User: The target is a cyclophilin TM1367-like domain-containing protein: MKITIAIEDEEFAATFTKEFSPKTVEKIVDSLPIESEVMTWGDEVYFDIPVEMEEENAKETVSKGDLGYWPAGRTLCIFYGKTPLSESEENIIPASAVNIVGRIAEPDRLKRIDPKGGERIRVSEWY

The starting design is a 64-residue minibinder: SHFARLRALLENPDSDPAEMREAILEFRESVREELAGSTDPEERRELEQLINFLEHVLGKVDAQ

The two are predicted to dock like this:
């Protein structure tokens, strides 16, 4: 499913995929559009979403460009580089296991924007 | 380490919320002590992000 992620005035193309966590993806899609506020942790953006889900095929490592749902925090996460736990961009370590829900285009552009926290974020269907 | 303890608790569905709360509070206190002794701006920013992260998780535990 094609979606738009907007951080302030910056829009990113993204996709949800049901490959790993189809029930989590369905709940997120049913909640669109989502408006929230950015938090940061290294090269990770995370933000509250109105979705409660347990772990669903959760992964302990993620790839640059992954979108994940973090059950412990009830947030959607965007991984665009190393978290503080990661030794490289090839093996990004989230705080705890996340349900993979999709991918964002242009993770290197997100890194150049370098969100600081507090930015508005909107997740919506792509038109 | 504090992070290893917290991660194990977060990943265990049978974790006691009181034990999770204790682990978070002990971790946050350790980070606050490290922040108090830090003068490097980059290190301070990372420690502040970690405090914000711990407070976010604490809020979710307390909301149960």
């Amino acid at each position: 499913m094609k979606i738009t992620i907007a951080i302030e005035d910056e829009e990113f193309a993204a996709t949800f995929t049901k490959e790993f966590s189809p029930k989590t993806v369905e709940k997120i899609v049913d909640s669109l559009p989502i408006e929230s506020e950015v938090m940061t942790w290294g090269d990770e953006v995370y933000f509250d979403i109105p979705v409660e889900m347990e772990e669903e095929n959760a992964k302990e490592t993620v790839s640059k460009g992954d979108l994940g749902y973090w059950p412990a925090g009830r947030t959607l996460c965007i991984f665009y580089g190393k978290t503080p736990l990661s030794e490289s961009e090839e093996n990004i370590i989230p705080a705890s296991a996340v349900n993979i829900v999709g991918r964002i285009a242009e993770p290197d552009r997100l890194k150049r924007i370098d969100p600081k926290g507090g930015e508005r974020i909107r997740v919506s269907e792509w038109y | 380490s504090h992070f290893a303890r917290l991660r194990a608790l977060l990943e265990n569905p049978d974790s006691d919320p009181a034990e999770m709360r204790e682990a978070i509070l002990e971790f946050r206190e350790s980070v606050r002590e490290e922040l108090a002794g830090s003068t490097d701006p980059e290190e301070r920013r990372e420690l502040e992000q970690l405090i914000n992260f711990l407070e976010h998780v604490l809020g979710k535990v307390d909301a149960q």

How does it sit on the target?

Model: It uses helices 1 and 3. Helix 1 lies against target Leu85, Ala95 and Ser96, while helix 3 crosses target Trp41, Tyr46 and Trp70. Every binding verdict here rests on predicted structures, so poses and outcomes alike are computed, not measured.

User: Binder His56 touches target Met39, Tyr46 and Thr75 and hydrogen-bonds to the Gly73 backbone. Does H56I help or harm binding?

Model: It harms predicted binding, so the start remains the working design. No reliable pose emerges, but a branched isoleucine may fit poorly where a flat ring sat.

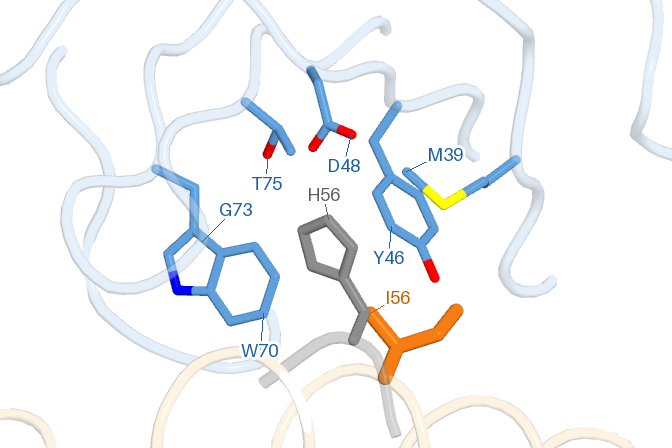
H56I near target Met39, Tyr46 and Thr75, with the old side chain gray, the new one orange and target residues blue. Each close-up shows one of several predicted models, with close polar atoms joined by dashes; a bond that most other predictions lack is treated as absent in the text.

User: Binder Glu11 touches target Ser96 and bonds to the Ala97 backbone, close to Glu60. Binder Arg45 is near target Lys116. What does E11L/R45K do to affinity?

Model: It lowers predicted affinity, and neither mutation stays. The pose is too uncertain to show new contacts or suggest which change is responsible.

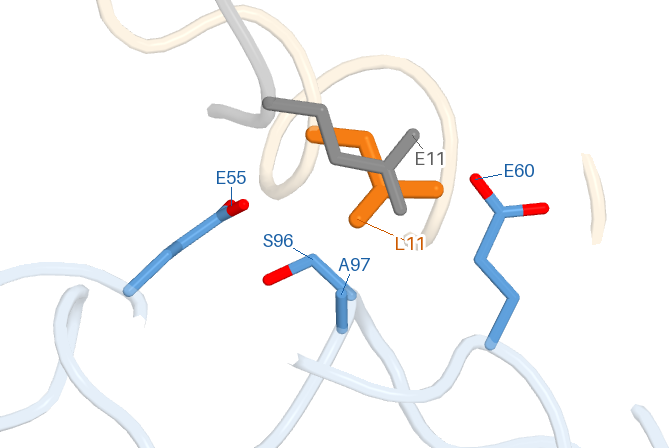
E11L near target Glu60, Ser96 and Ala97, with the variant overlaid on the earlier design's pose.

User: Binder Lys60 forms a salt bridge with target Asp48 and rests against Gly73. Does K60Q bind less well than the working design?

Model: No, it is predicted to bind about as well, and Lys60 stays. Glutamine touches target Gly73 and Arg74, perhaps making up for the lost bridge.

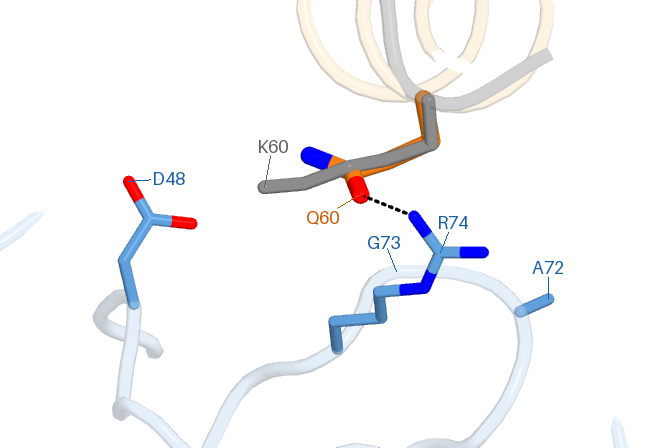
K60Q beside target Asp48, Gly73 and Arg74.

User: Binder Glu11 still sits by the like charge of target Glu60 while contacting Ser96 and Ala97. Would E11R be preferred?

Model: No, neither is predicted to bind better, so Glu11 stays. Arginine forms salt bridges with target Glu55 and Glu60, and binder Arg7 also pairs with Glu60. Those gains may be offset because position 11 gives up its old contacts and binder Leu10 leaves target Ser96.

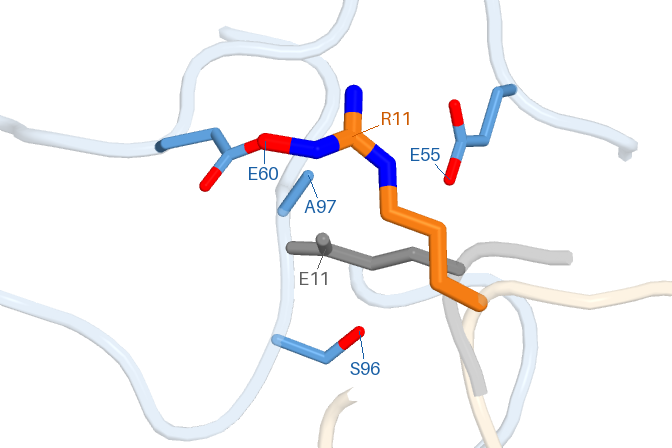
E11R among target Glu55, Glu60, Ser96 and Ala97.

User: E11Q/K60L removes both that like charge and the bridge to target Asp48. Does it help or harm?

Model: Neither, really, in the predictions, so the working design stands. Binder Gln11 keeps the contacts with target Ser96 and Ala97, and binder Leu60 meets target Gly73 and Arg74. Neither charge seems essential, though opposing effects could cancel.

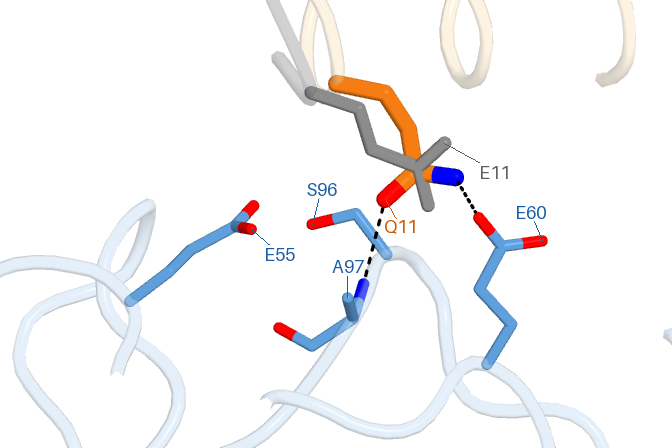
E11Q beside target Glu60, Ser96 and Ala97.

User: Back to binder His56, lying against target Met39, Tyr46 and Thr75 and bonded to Gly73. What does H56F do to affinity?

Model: It raises predicted affinity and joins the working design. Phenylalanine gives up the hydrogen bond but touches all those target residues, plus Asp48 and Trp70. A larger, nonpolar ring probably fills this partly aromatic pocket better.

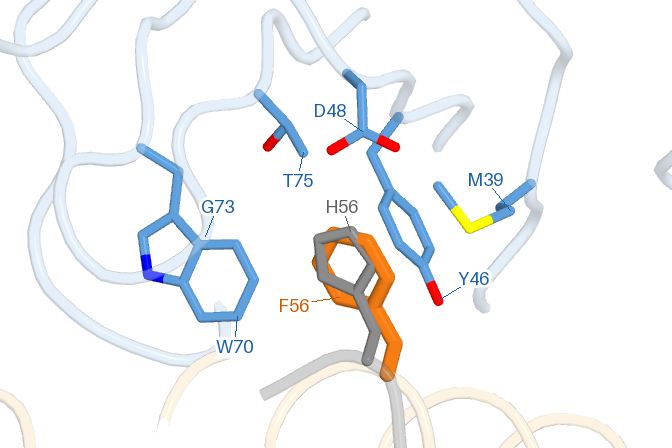
H56F among target Met39, Tyr46, Asp48 and Trp70.

User: Binder Leu10 now touches target Ser96, and binder Leu50 just grazes target Trp41. Does L10M/L50T bind less well than the working design?

Model: No, it is predicted to bind better, and both mutations carry forward. Met10 reaches target Trp70, Ala72, Ala95 and Ser96, Thr50 hydrogen-bonds to target Trp41, and binder Glu46 gains contact with target Pro84. Broader packing, the new bond or both could explain the gain.

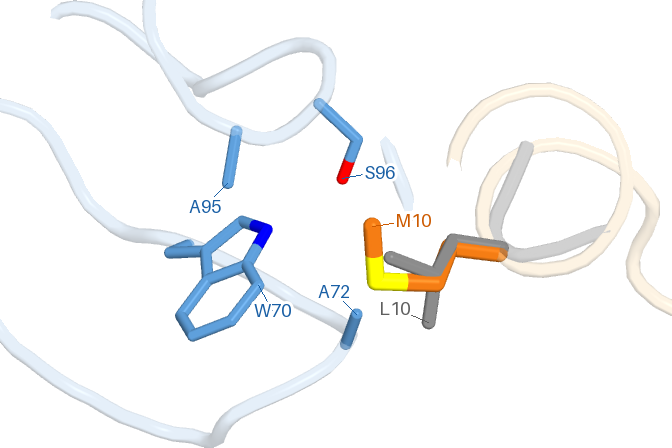
L10M near target Trp70, Ala72, Ala95 and Ser96.

User: Binder Phe53 nestles against target Trp41, Trp70 and Ala95. Would F53Y be preferred?

Model: No, the working design is predicted to bind better and keeps Phe53. Tyrosine retains target Trp70 and Ala95 but loses Trp41. Its hydroxyl may be awkward to accommodate among these largely nonpolar neighbors.

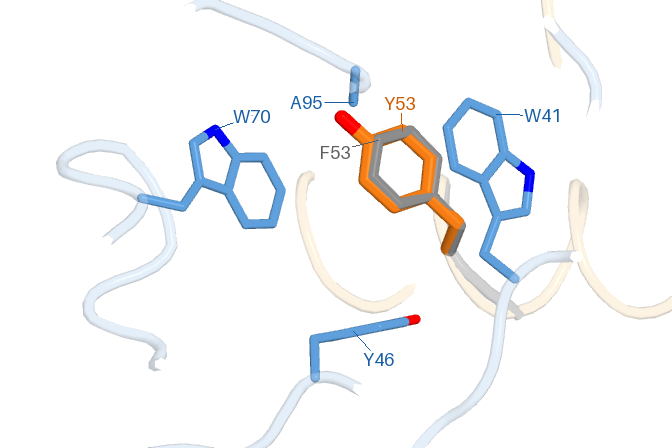
F53Y among target Trp41, Tyr46, Trp70 and Ala95.

User: Binder Phe56 contacts target Met39, Tyr46, Asp48, Trp70, Gly73 and Thr75. Tell me plainly whether F56L helps or harms.

Model: It harms predicted binding greatly, so Phe56 stays. Leucine reaches only target Met39, and a new bond from binder Arg45 to the target Pro115 backbone does not compensate. Hydrophobicity alone seems insufficient without the ring's breadth.

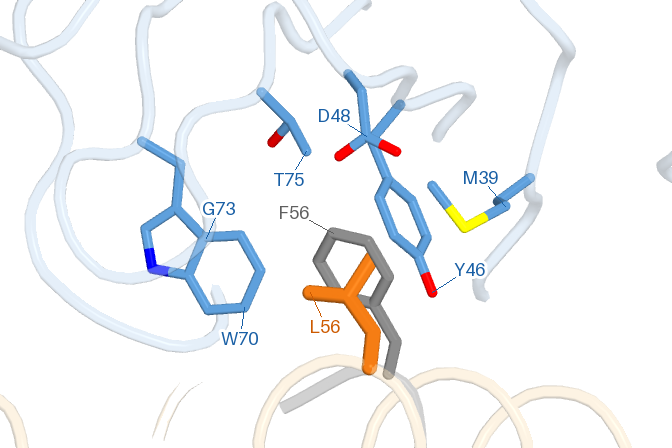
F56L near target Met39, Tyr46, Trp70 and Thr75.

User: Binder Thr50 bonds to target Trp41, while binder Lys60 pairs with target Asp48 and bonds to the Gly73 backbone. What does T50E/K60E do to affinity?

Model: It lowers predicted affinity sharply and is dropped. Glu50 loses the hydrogen bond and only brushes target Trp41 and Pro84. Glu60 gains a salt bridge with target Arg74 but faces the negative Asp48. The lost bonds and the repulsion may both contribute.

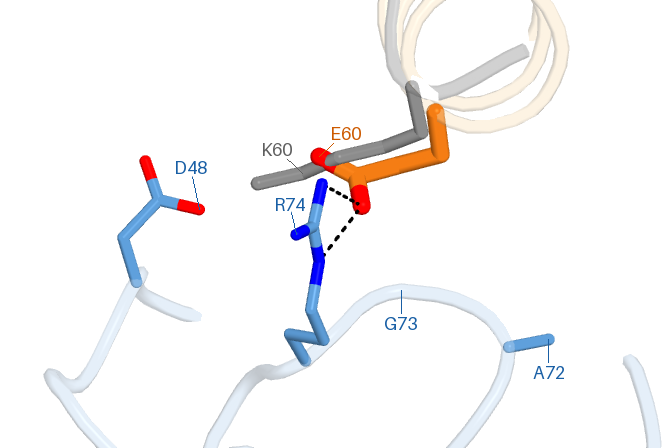
K60E beside target Asp48, Gly73 and Arg74.

User: Binder Gln49 lies against target Trp41 and hydrogen-bonds to Thr40 and the Gly42 backbone. Does Q49L bind less well than the working design?

Model: Yes, far less well by prediction, so Gln49 stays. Leucine hardly reaches target Thr40 and Trp41. Its side chain cannot hydrogen-bond, which suggests the glutamine amide anchors this part of the helix.

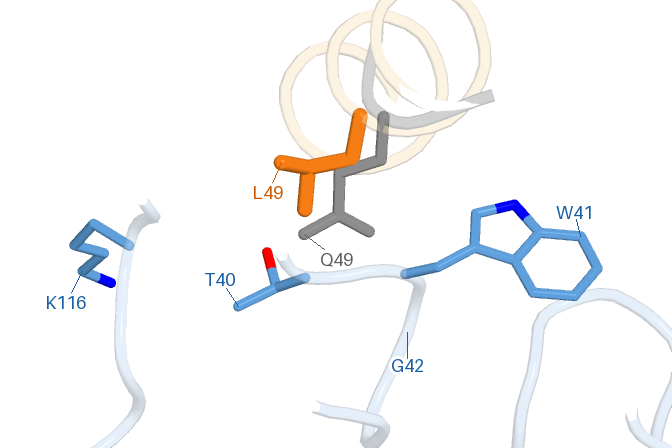
Q49L near target Thr40, Trp41 and Gly42.

User: Binder Phe56 fills the pocket by target Tyr46, while binder Val57 only skims target Trp70. Would F56L/V57A be preferred?

Model: No, the working design is predicted to bind far better and is kept. Leu56 touches just target Met39 and Gly73, and Ala57 makes no lasting contact. F56L alone already costs a great deal, so the effect of V57A is unclear.

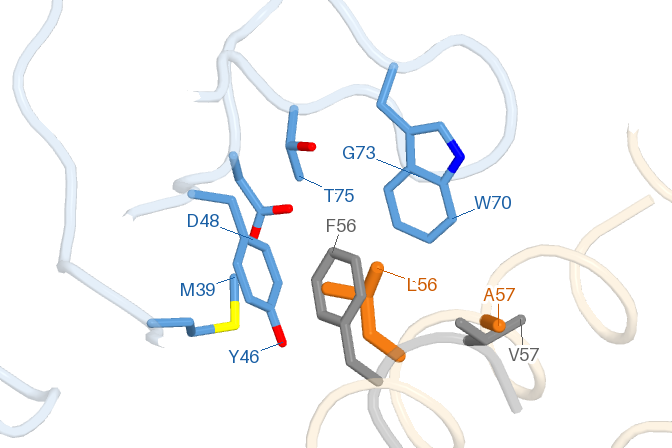
F56L/V57A near target Met39, Tyr46, Trp70 and Gly73.

User: Binder Thr50 bonds to target Trp41, and binder Phe53 touches target Trp41, Trp70 and Ala95. Does T50F/F53Y help or harm?

Model: It harms modelled binding severely, and neither mutation is kept. There is no dependable pose to inspect. Since F53Y alone costs less, T50F probably adds damage, perhaps through crowding or loss of the hydrogen bond.

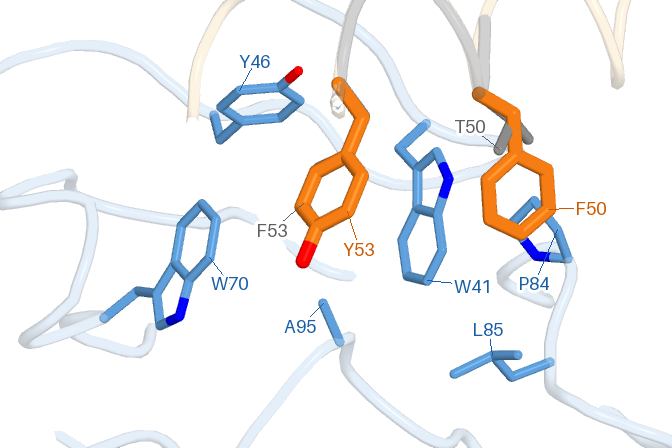
T50F/F53Y near target Trp41, Trp70, Pro84 and Leu85.

User: Binder Phe3 rests on target Trp41, Leu85 and Ala95. What does F3M do to affinity?

Model: It raises computed affinity, and Met3 enters the working design. Methionine touches the same target residues, so the contacts do not explain the gain. Its flexibility may allow an easier fit.

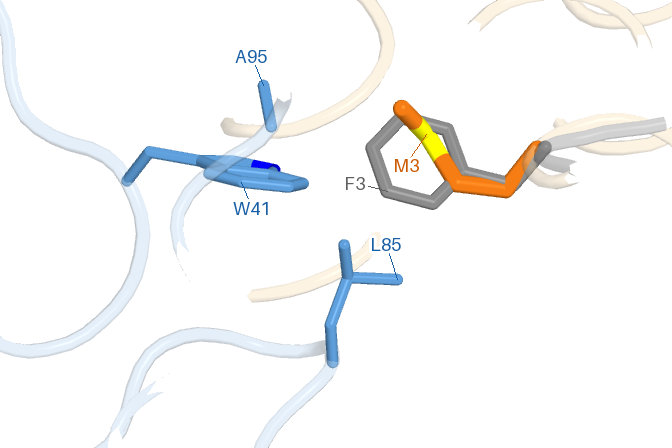
F3M beside target Trp41, Leu85 and Ala95.

User: Binder Arg7 now bonds to the backbone of target Glu60 and touches Ser96. Does R7N bind less well than the working design?

Model: Yes, it is expected to bind much less well, so Arg7 stays. Asparagine bonds to the target Ala95 backbone instead. Binder Thr50 also loses its bond to target Trp41, and binder Glu46 leaves target Pro84, suggesting that the shorter side chain shifts how the binder sits.

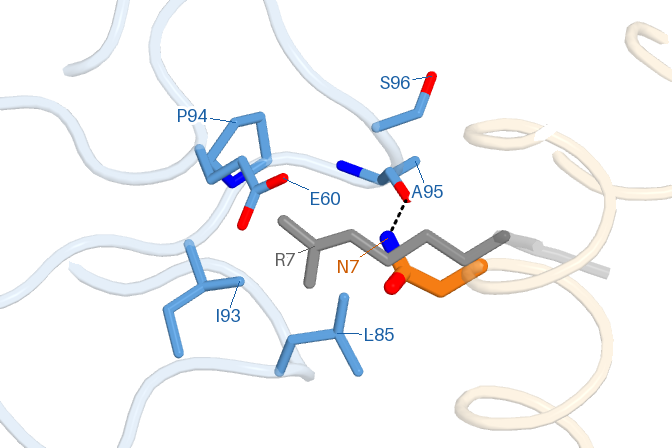
R7N near target Glu60, Ala95 and Ser96.

User: Binder Met10 touches target Trp70, Ala72, Ala95 and Ser96, and binder Glu46 meets target Pro84. Would M10L/E46I be preferred?

Model: Yes, it is predicted to bind better and becomes the working design. Leu10 touches only target Ala72 and Ser96, Ile46 stays against target Pro84, and binder Phe53 loses target Trp41. Isoleucine may suit the nonpolar proline ring better than glutamate does, but neither mutation is tested alone.

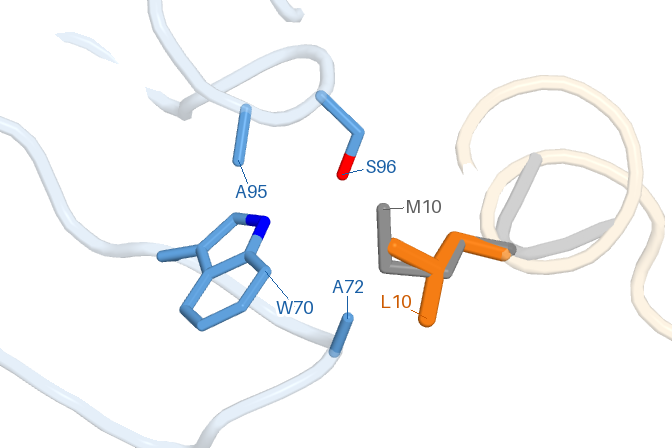
M10L near target Trp70, Ala72, Ala95 and Ser96.

User: Which design is best overall?

Model: The one carrying F3M/E46I/L50T/H56F, with position 10 back at leucine: SHMARLRALLENPDSDPAEMREAILEFRESVREELAGSTDPEERRILEQTINFLEFVLGKVDAQ

It is predicted to bind far better than the start, and its interface is modelled with confidence.

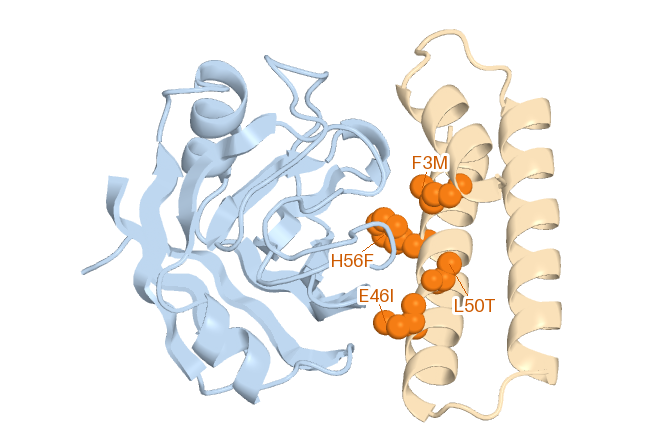
The whole final complex, with the target pale blue, the binder pale orange and the side chains changed by F3M/E46I/L50T/H56F as orange spheres.

User: What does this target want from a binder?

Model: The predictions favor phenylalanine at binder positions 53 and 56, against target Trp70 and its neighbors. Beside these rings they favor polar anchors: binder Gln49 bonding to target Thr40 and Gly42, and a long arginine at binder position 7 by target Ser96. Methionine is preferred to phenylalanine at binder position 3.

The best design also places a small hydrogen-bonding threonine at 50 by target Trp41, isoleucine at 46 on target Pro84, and leucine at 10, though the evidence for these comes from paired mutations. Binder positions 11 and 60 appear more tolerant, and extra salt bridges from 11 bring no predicted gain.

The predictions disfavor aliphatic residues at binder position 56, tyrosine at 53, leucine at 49 and asparagine at 7. Bulk at 50, glutamates at both 50 and 60, and the E11L/R45K pair also look best avoided.